# A helical minibinder on a DUF3077 protein

The target is a DUF3077 domain-containing protein from Gammaproteobacteria: METEEAVNEHSGKPMTDETKTTPGVTYFYQGEGQTHPLFRIAEGIPCRSAREQASELMGYARDLSLTGLMDGDQQMLWASHYFAAMAKALLDDAELGLLR

The starting design is a 94-residue minibinder: MEEEDLEEIFEKLFKKDEKKNKKLLIAVAEIMEIIDVDVEEEFEDSSEFKEFVELVVEFQEAVIDWLKNGDEESEEELKKKVKKFIEFVKKLKK

In silico complex, binder last:
Amino acid sequence: METEEAVNEHSGKPMTDETKTTPGVTYFYQGEGQTHPLFRIAEGIPCRSAREQASELMGYARDLSLTGLMDGDQQMLWASHYFAAMAKALLDDAELGLLR
Amino acid sequence: MEEEDLEEIFEKLFKKDEKKNKKLLIAVAEIMEIIDVDVEEEFEDSSEFKEFVELVVEFQEAVIDWLKNGDEESEEELKKKVKKFIEFVKKLKK
């Protein structure tokens, strides 16, 4: 579609993530004893922001894994997994927002 | 940490050891330390960052299952996730 390319050019080149938002359809994290996910990505998050938040969450996941191992604290390792699952969900939902 | 150290650590984890849970957790932390998780600038496209996050989640799930069960099936699944992760890290660390 030539029209979409023209519209894309008018919207600015490098920041497509800033104009697209999450559709809010990605669910994640099933609690112990639950049959359904506990959380859902909110609709309307700019995809660039979702990616930036995912990056921050992975940094926290790394720090929690290191601290949990040093202290022998398995709950910190579980918390690390929670943050990584959130990051994955943000990226999955943002990817859907980019597809239309 | 260097790539040959990773392989050596993983070989030690899969040998007979009365404290395998602690050694496995150390290996998890070292793998995550190798990859700079402030990765927004280091990945050239979002598909590599997404692949990294997916591999981390899968790896953590395999670690948790292995800590819980410790049987041959969970250990074999963990080995598969570790190998996938190492291969991905080698691609990034060229």

The site is a largely helical face of the target, mixing nonpolar residues such as M58, L66, L69, W78 and L91 with charged ones such as R51, R62, D92 and E95. At the outset, the binder meets it mainly through its fourth helix, from F49 to I64. Nothing here is measured: the structures are predictions, and every binding outcome is inferred from them.

All mutations are in the binder. Each design is made from, and compared with, the best so far, called the incumbent, and its mutations are kept only if it takes over that role.

## Helix 4 and the surface around target M58 and L91

With D38Q+V53I, computed binding goes down. Binder V53 lies against target M58, A87, K88 and L91, whereas D38, in helix 3, has no lasting contact. The variant cannot be placed reliably on the target. Isoleucine's extra carbon may crowd a snug site, though the two mutations cannot be separated.

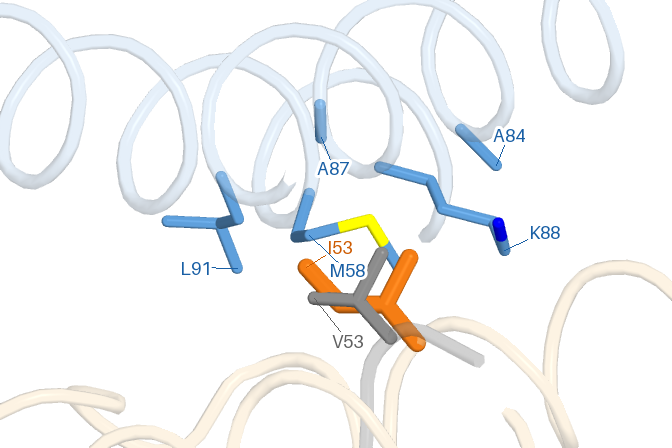
V53I among target M58, A87, K88 and L91, with the old side chain gray, the new one orange and target residues blue, as in all close-ups. In every panel, a dashed line is a polar contact in that particular model; the description keeps to bonds found in a majority of the models.

S46D+F49I+I64S is predicted to diminish binding sharply, and no dependable complex emerges. In the incumbent, loop residue S46 grazes target R51, F49 covers target A54, S55, M58 and L91, and I64 rests on target W78 and H81. Shrinking nonpolar side chains at both ends of the helix plausibly loosens its hold.

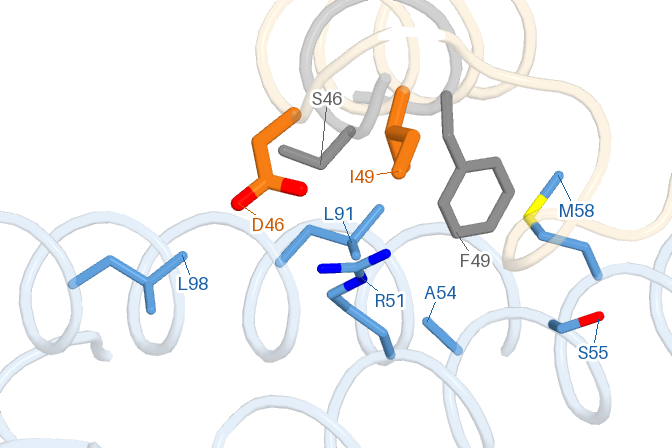
F49I and S46D near target R51, A54, S55, M58 and L91.

Computed binding also falls steeply for V53D+I64V, whose placement is again uncertain. Aspartate brings a charge to valine's largely nonpolar site, where shedding water would be costly. The shorter residue at 64 may also reach target W78 and H81 less well.

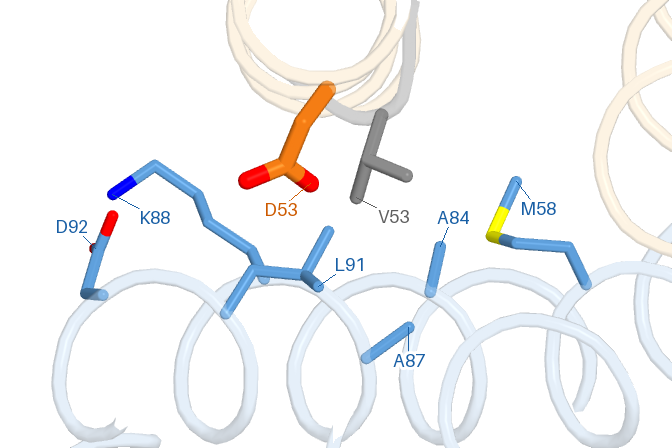
V53D, laid onto the earlier design's pose, with target M58, A87, K88, L91 and D92.

L25M+A29N+K50T is predicted to diminish binding. In helix 2, M25 preserves the contact with target L69, and N29 leans on target L66 where alanine only brushed L69. Binder K50, however, packed against target L91, D92 and E95 and formed salt bridges with the two acids. Short, neutral threonine hardly reaches them, which is the likeliest cost.

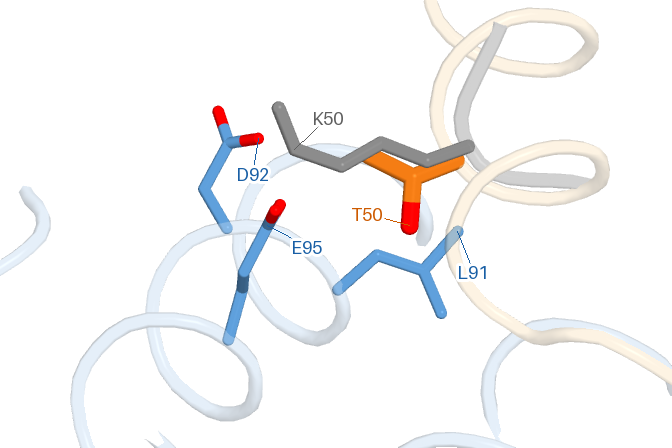
K50T beside target L91, D92 and E95.

## The approach to helix 4, facing target R51 and S55

E44K is predicted to boost binding, and this design becomes the incumbent. The loop glutamate had no stable contact, whereas K44 lies against target S55 and makes a backbone hydrogen bond to target R51. Binder S46 also gains a backbone bond to R51 and D36 meets target R62, although F52 leaves target M58. Reversing the charge near target E52 may help the loop settle.

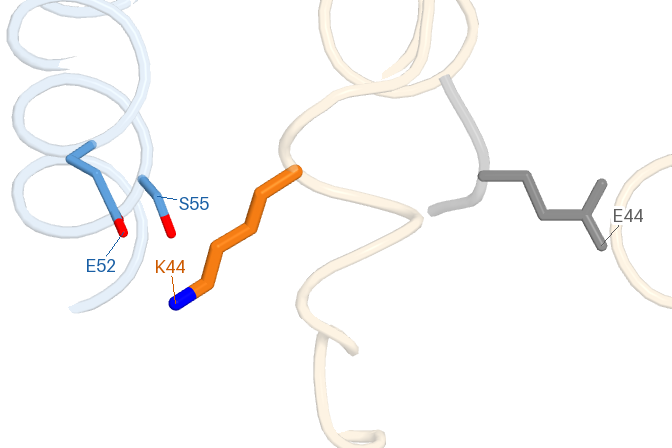
E44K near target E52 and S55, with the old binder laid onto the new pose.

For F49D, computed binding goes down. The ring spanned target A54, S55, M58 and L91, but aspartate only skims L91, and the new contacts of binder K44 and S46 disappear. This single mutation suggests that the ring both covers nonpolar surface and steadies the preceding loop.

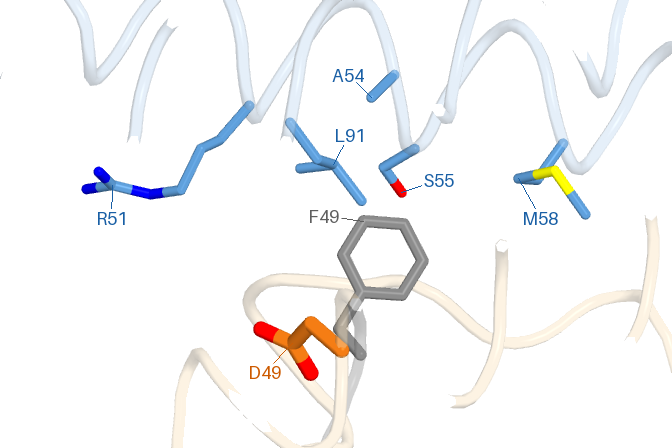
F49D with target R51, A54, S55, M58 and L91.

## The flanking helices and the surface around target R62 and L66

L13N+M32Y+Q60Y lowers computed binding. In helix 1, N13 exchanges packing on target G72 for a hydrogen bond to the backbone of target M70. In helix 2, Y32 keeps target L66 and trades S65 for R62, which binder D36 leaves. Y60, in helix 4, bonds to target S65 instead of S80 and packs on S80, H81 and A84. These exchanges do not clearly explain the decline.

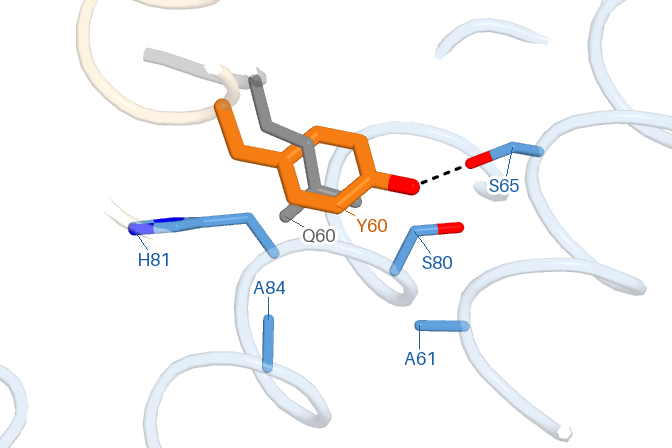
Q60Y among target S65, S80, H81 and A84.

Computed binding goes up with E40I+V63I, which is carried forward. In helix 3, I40 reaches target M58, where glutamate made no lasting contact, while position 63 stays off the target. Binder F52 returns to M58, V37 meets target G59, and I35 swaps packing on target R62 for a backbone hydrogen bond. The D36 packing and the S46 bond lapse. Better nonpolar cover of M58 is a reasonable explanation, but I63 could contribute through the binder's fold.

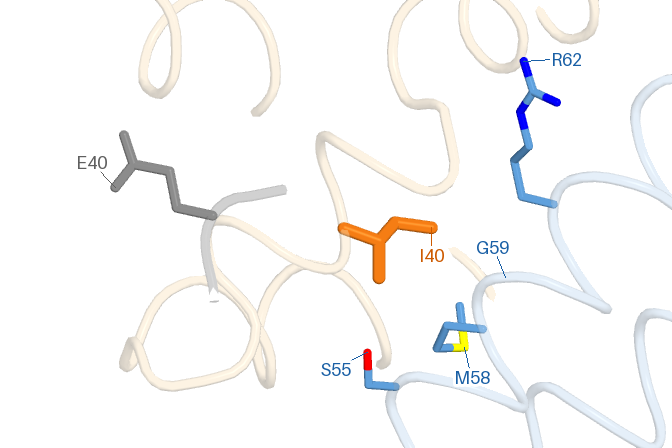
E40I near target S55, M58, G59 and R62, with the old binder laid onto the new pose.

L25D+K50Y is predicted to diminish binding greatly. Y50 still lies on target L91 and hydrogen-bonds to target D92, but cannot replace lysine's salt bridges to D92 and E95. D25 presses a charge against target L69, which leucine only grazed. Binder E33 also loses target R62 and L66, and V37 loses target G59. Either mutation could be responsible.

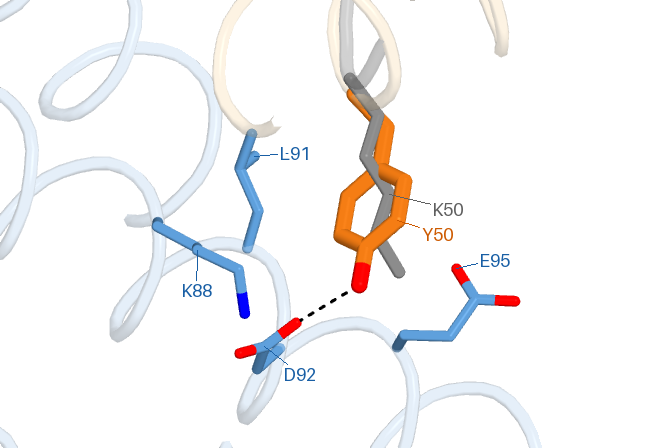
K50Y beside target K88, L91, D92 and E95.

With E33S+F52M, computed binding goes down. S33 retains the backbone bond to target R62 but no longer packs on L66, and M52 scarcely meets target M58, which phenylalanine covered. Binder I40 and K50 gain some packing, while V37 loses target G59 and Q60 loses a bond to target S65. Thinner cover of nonpolar surface may be the cause.

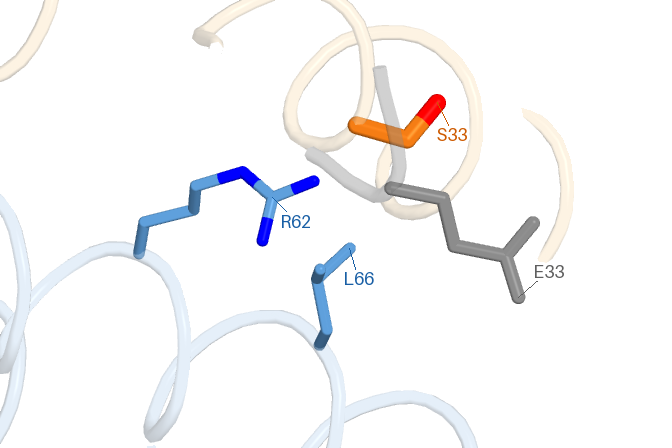
E33S beside target R62 and L66.

## The ends of helix 4 and their neighbors

A29S+F49L+L67I brings a large drop in computed binding and leaves no trustworthy complex. Binder A29 had skimmed target L66 and L69, and L67 had rested on target Q74. Leucine at 49 stays nonpolar but lacks the broad ring that spanned target A54 to L91, a possible cause that is not isolated here.

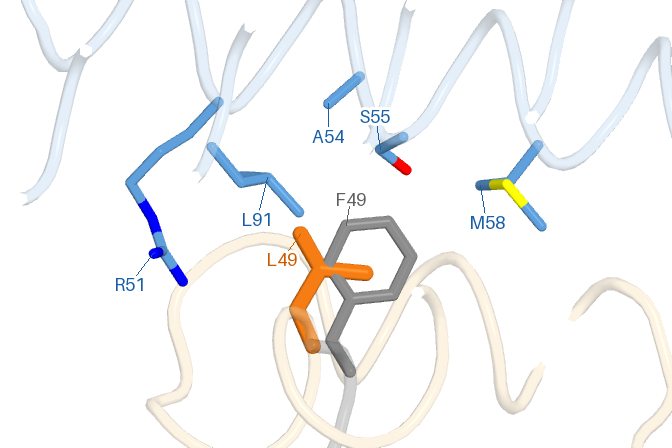
F49L with target R51, A54, S55, M58 and L91.

M32A+I64L is predicted to diminish binding substantially. L64 touches target W78 and H81 as isoleucine did. A32 keeps its backbone bond to target R62 and its contact with L66, but gives up packing on R62. Binder E33 and V37 lose their contacts too, despite added packing at K50. The pattern points toward a need for bulk at 32, without excluding a cost at 64.

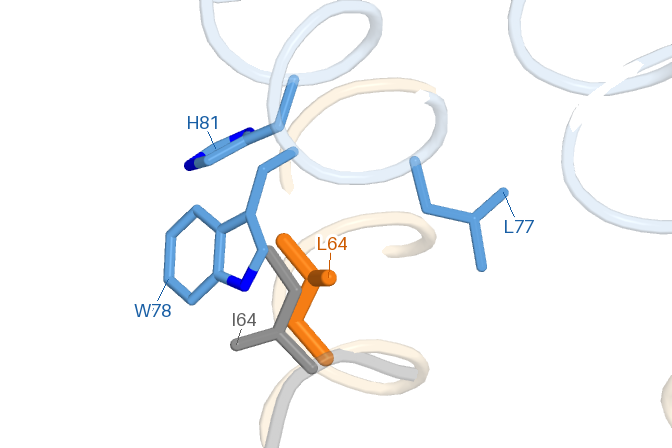
I64L beside target L77, W78 and H81.

L67K alone sends computed binding far down, with no reliable placement on the target. Leucine packed against target Q74, close to L69 and L77. A flexible, charged side chain probably suits this partly nonpolar corner poorly.

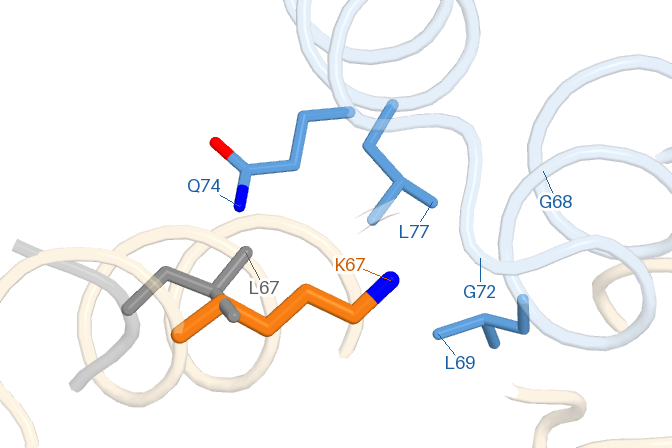
L67K, laid onto the earlier design's pose, near target L69, G72, Q74 and L77.

For A29F+F49D, computed binding falls heavily and the complex is again uncertain. Aspartate at 49 was already unfavorable by itself in an earlier incumbent. A large ring at 29, where alanine just reached target L66 and L69, does not compensate and may add crowding.

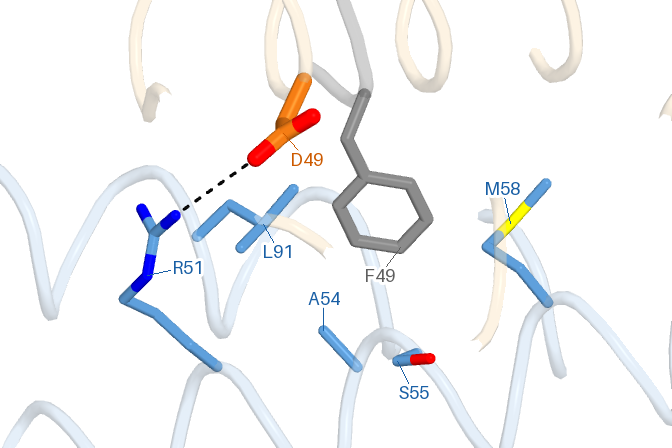
F49D near target A54, S55, M58 and L91.

## From target R62 across to H81

D36V is predicted to diminish binding markedly. Valine packs on target R62, which the loop aspartate only brushed, and binder A29, S46 and K50 gain contacts. Yet I35 loses its backbone bond to R62, E33 leaves target L66, and V37 leaves target G59. Aspartate may support a loop shape, or a loose attraction to arginine, that valine cannot.

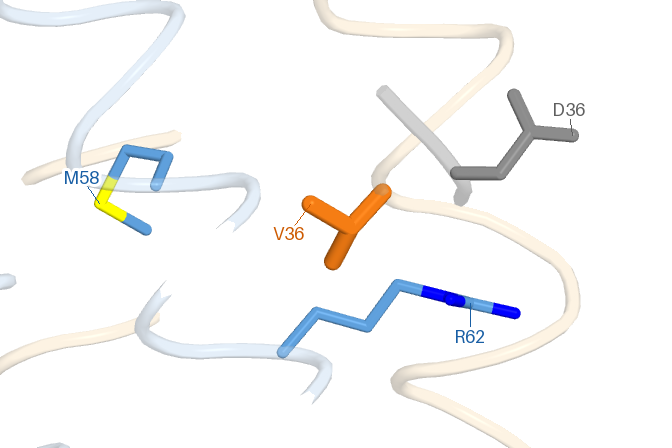
D36V near target M58 and R62, with the old binder laid onto the new pose.

M32F+Q60H+I64F raises computed binding and becomes the incumbent. F32 keeps methionine's contacts with target R62 and L66 and extends to S65 and L69. H60 preserves hydrogen bonds to target S65 and S80, adds one to H81, and packs on both S80 and H81. F64 adds target L77 to W78 and H81. The rings appear to broaden the fit while retaining polar pairing, though their separate shares are unknown.

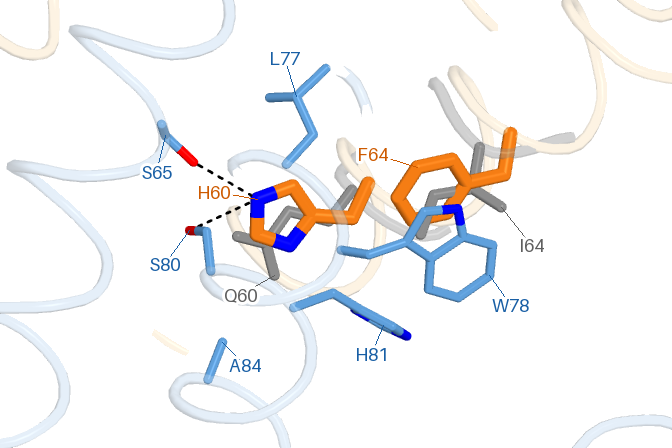
Q60H and I64F with target S65, L77, W78, S80 and H81.

## The edges at target R51 and L66

With S46I, computed binding goes down sharply. Isoleucine packs on target R51, which serine only grazed, and binder I40 meets target S55. But binder K44 loses its backbone bond to R51, its contact with S55 and a salt bridge it makes in the incumbent with target E52. The branched side chain seems to displace the loop.

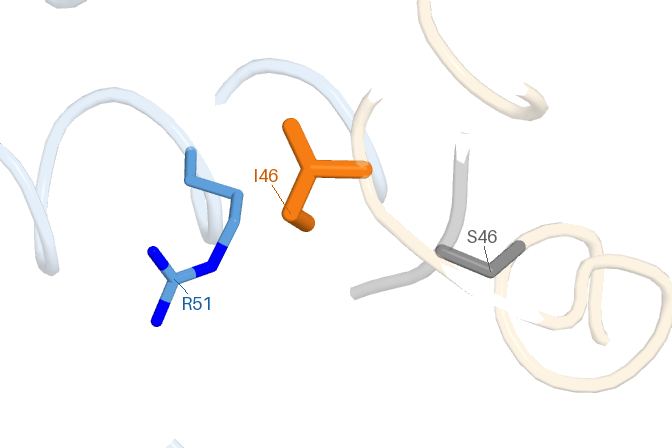
S46I beside target R51.

I34A+F43I+S46I is likewise predicted to diminish binding greatly. Position 34 remains off the target, I43 gains a backbone bond to target R51, and I46 reaches target R51, L91 and L98. Binder I35 and I40 add packing, but F32 loses its packing on target R62, and K44 again loses target E52 and S55. The extra contacts do not rescue S46I, and trimming I34 and F43 may weaken the fold.

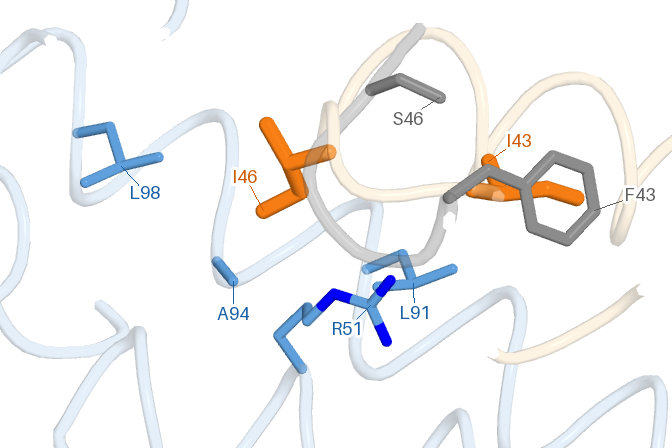
S46I and F43I near target R51, L91 and L98, with the old binder laid onto the new pose.

E33D leaves computed binding essentially unchanged, and the incumbent stays. Glutamate packed on target L66, whereas the shorter aspartate only brushes R62 and L66. That packing appears dispensable in this design.

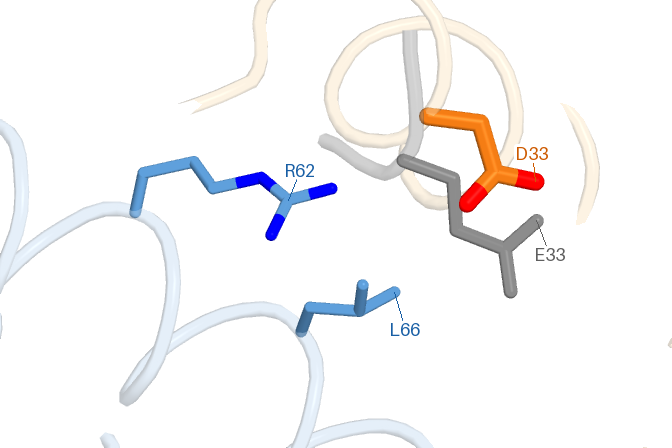
E33D beside target R62 and L66.

## What the target asks of a binder

The best design overall carries M32F+E40I+E44K+Q60H+V63I+I64F. Its modelled interface is confident, and its computed binding is far above that of the start.

Its sequence is: MEEEDLEEIFEKLFKKDEKKNKKLLIAVAEIFEIIDVDVIEEFKDSSEFKEFVELVVEFHEAIFDWLKNGDEESEEELKKKVKKFIEFVKKLKK

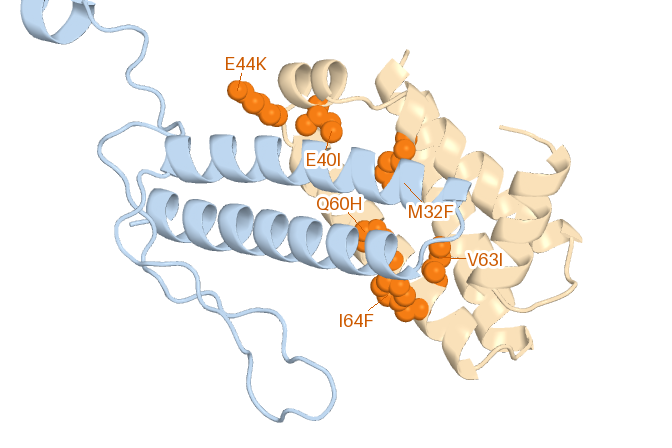
The final complex, with the target pale blue, the binder pale orange and side chains that differ from the start as orange spheres.

The predictions favor nonpolar cover of target M58 and L91, supplied by binder F49, V53, F52 and I40. Along the same face, they favor phenylalanine at 32 against target L66 and L69, phenylalanine at 64 against target L77, W78 and H81, and leucine at 67 beside target Q74. Between these, binder H60 offers hydrogen bonds to target S65, S80 and H81. At the edge, lysines at 44 and 50 pair with target E52 and with D92 and E95, respectively. Single mutations support the choices at 44, 49 and 67, while the others rest on combined changes.

The predictions disfavor aspartate at 49, lysine at 67, and the branched nonpolar replacements tried for loop residues D36 and S46. Less directly, they argue against a charge at 53, a small residue at 32 and loss of the positive charge at 50. Added packing tends to be favored when the backbone bonds to target R51 and R62 and the nearby salt bridges survive.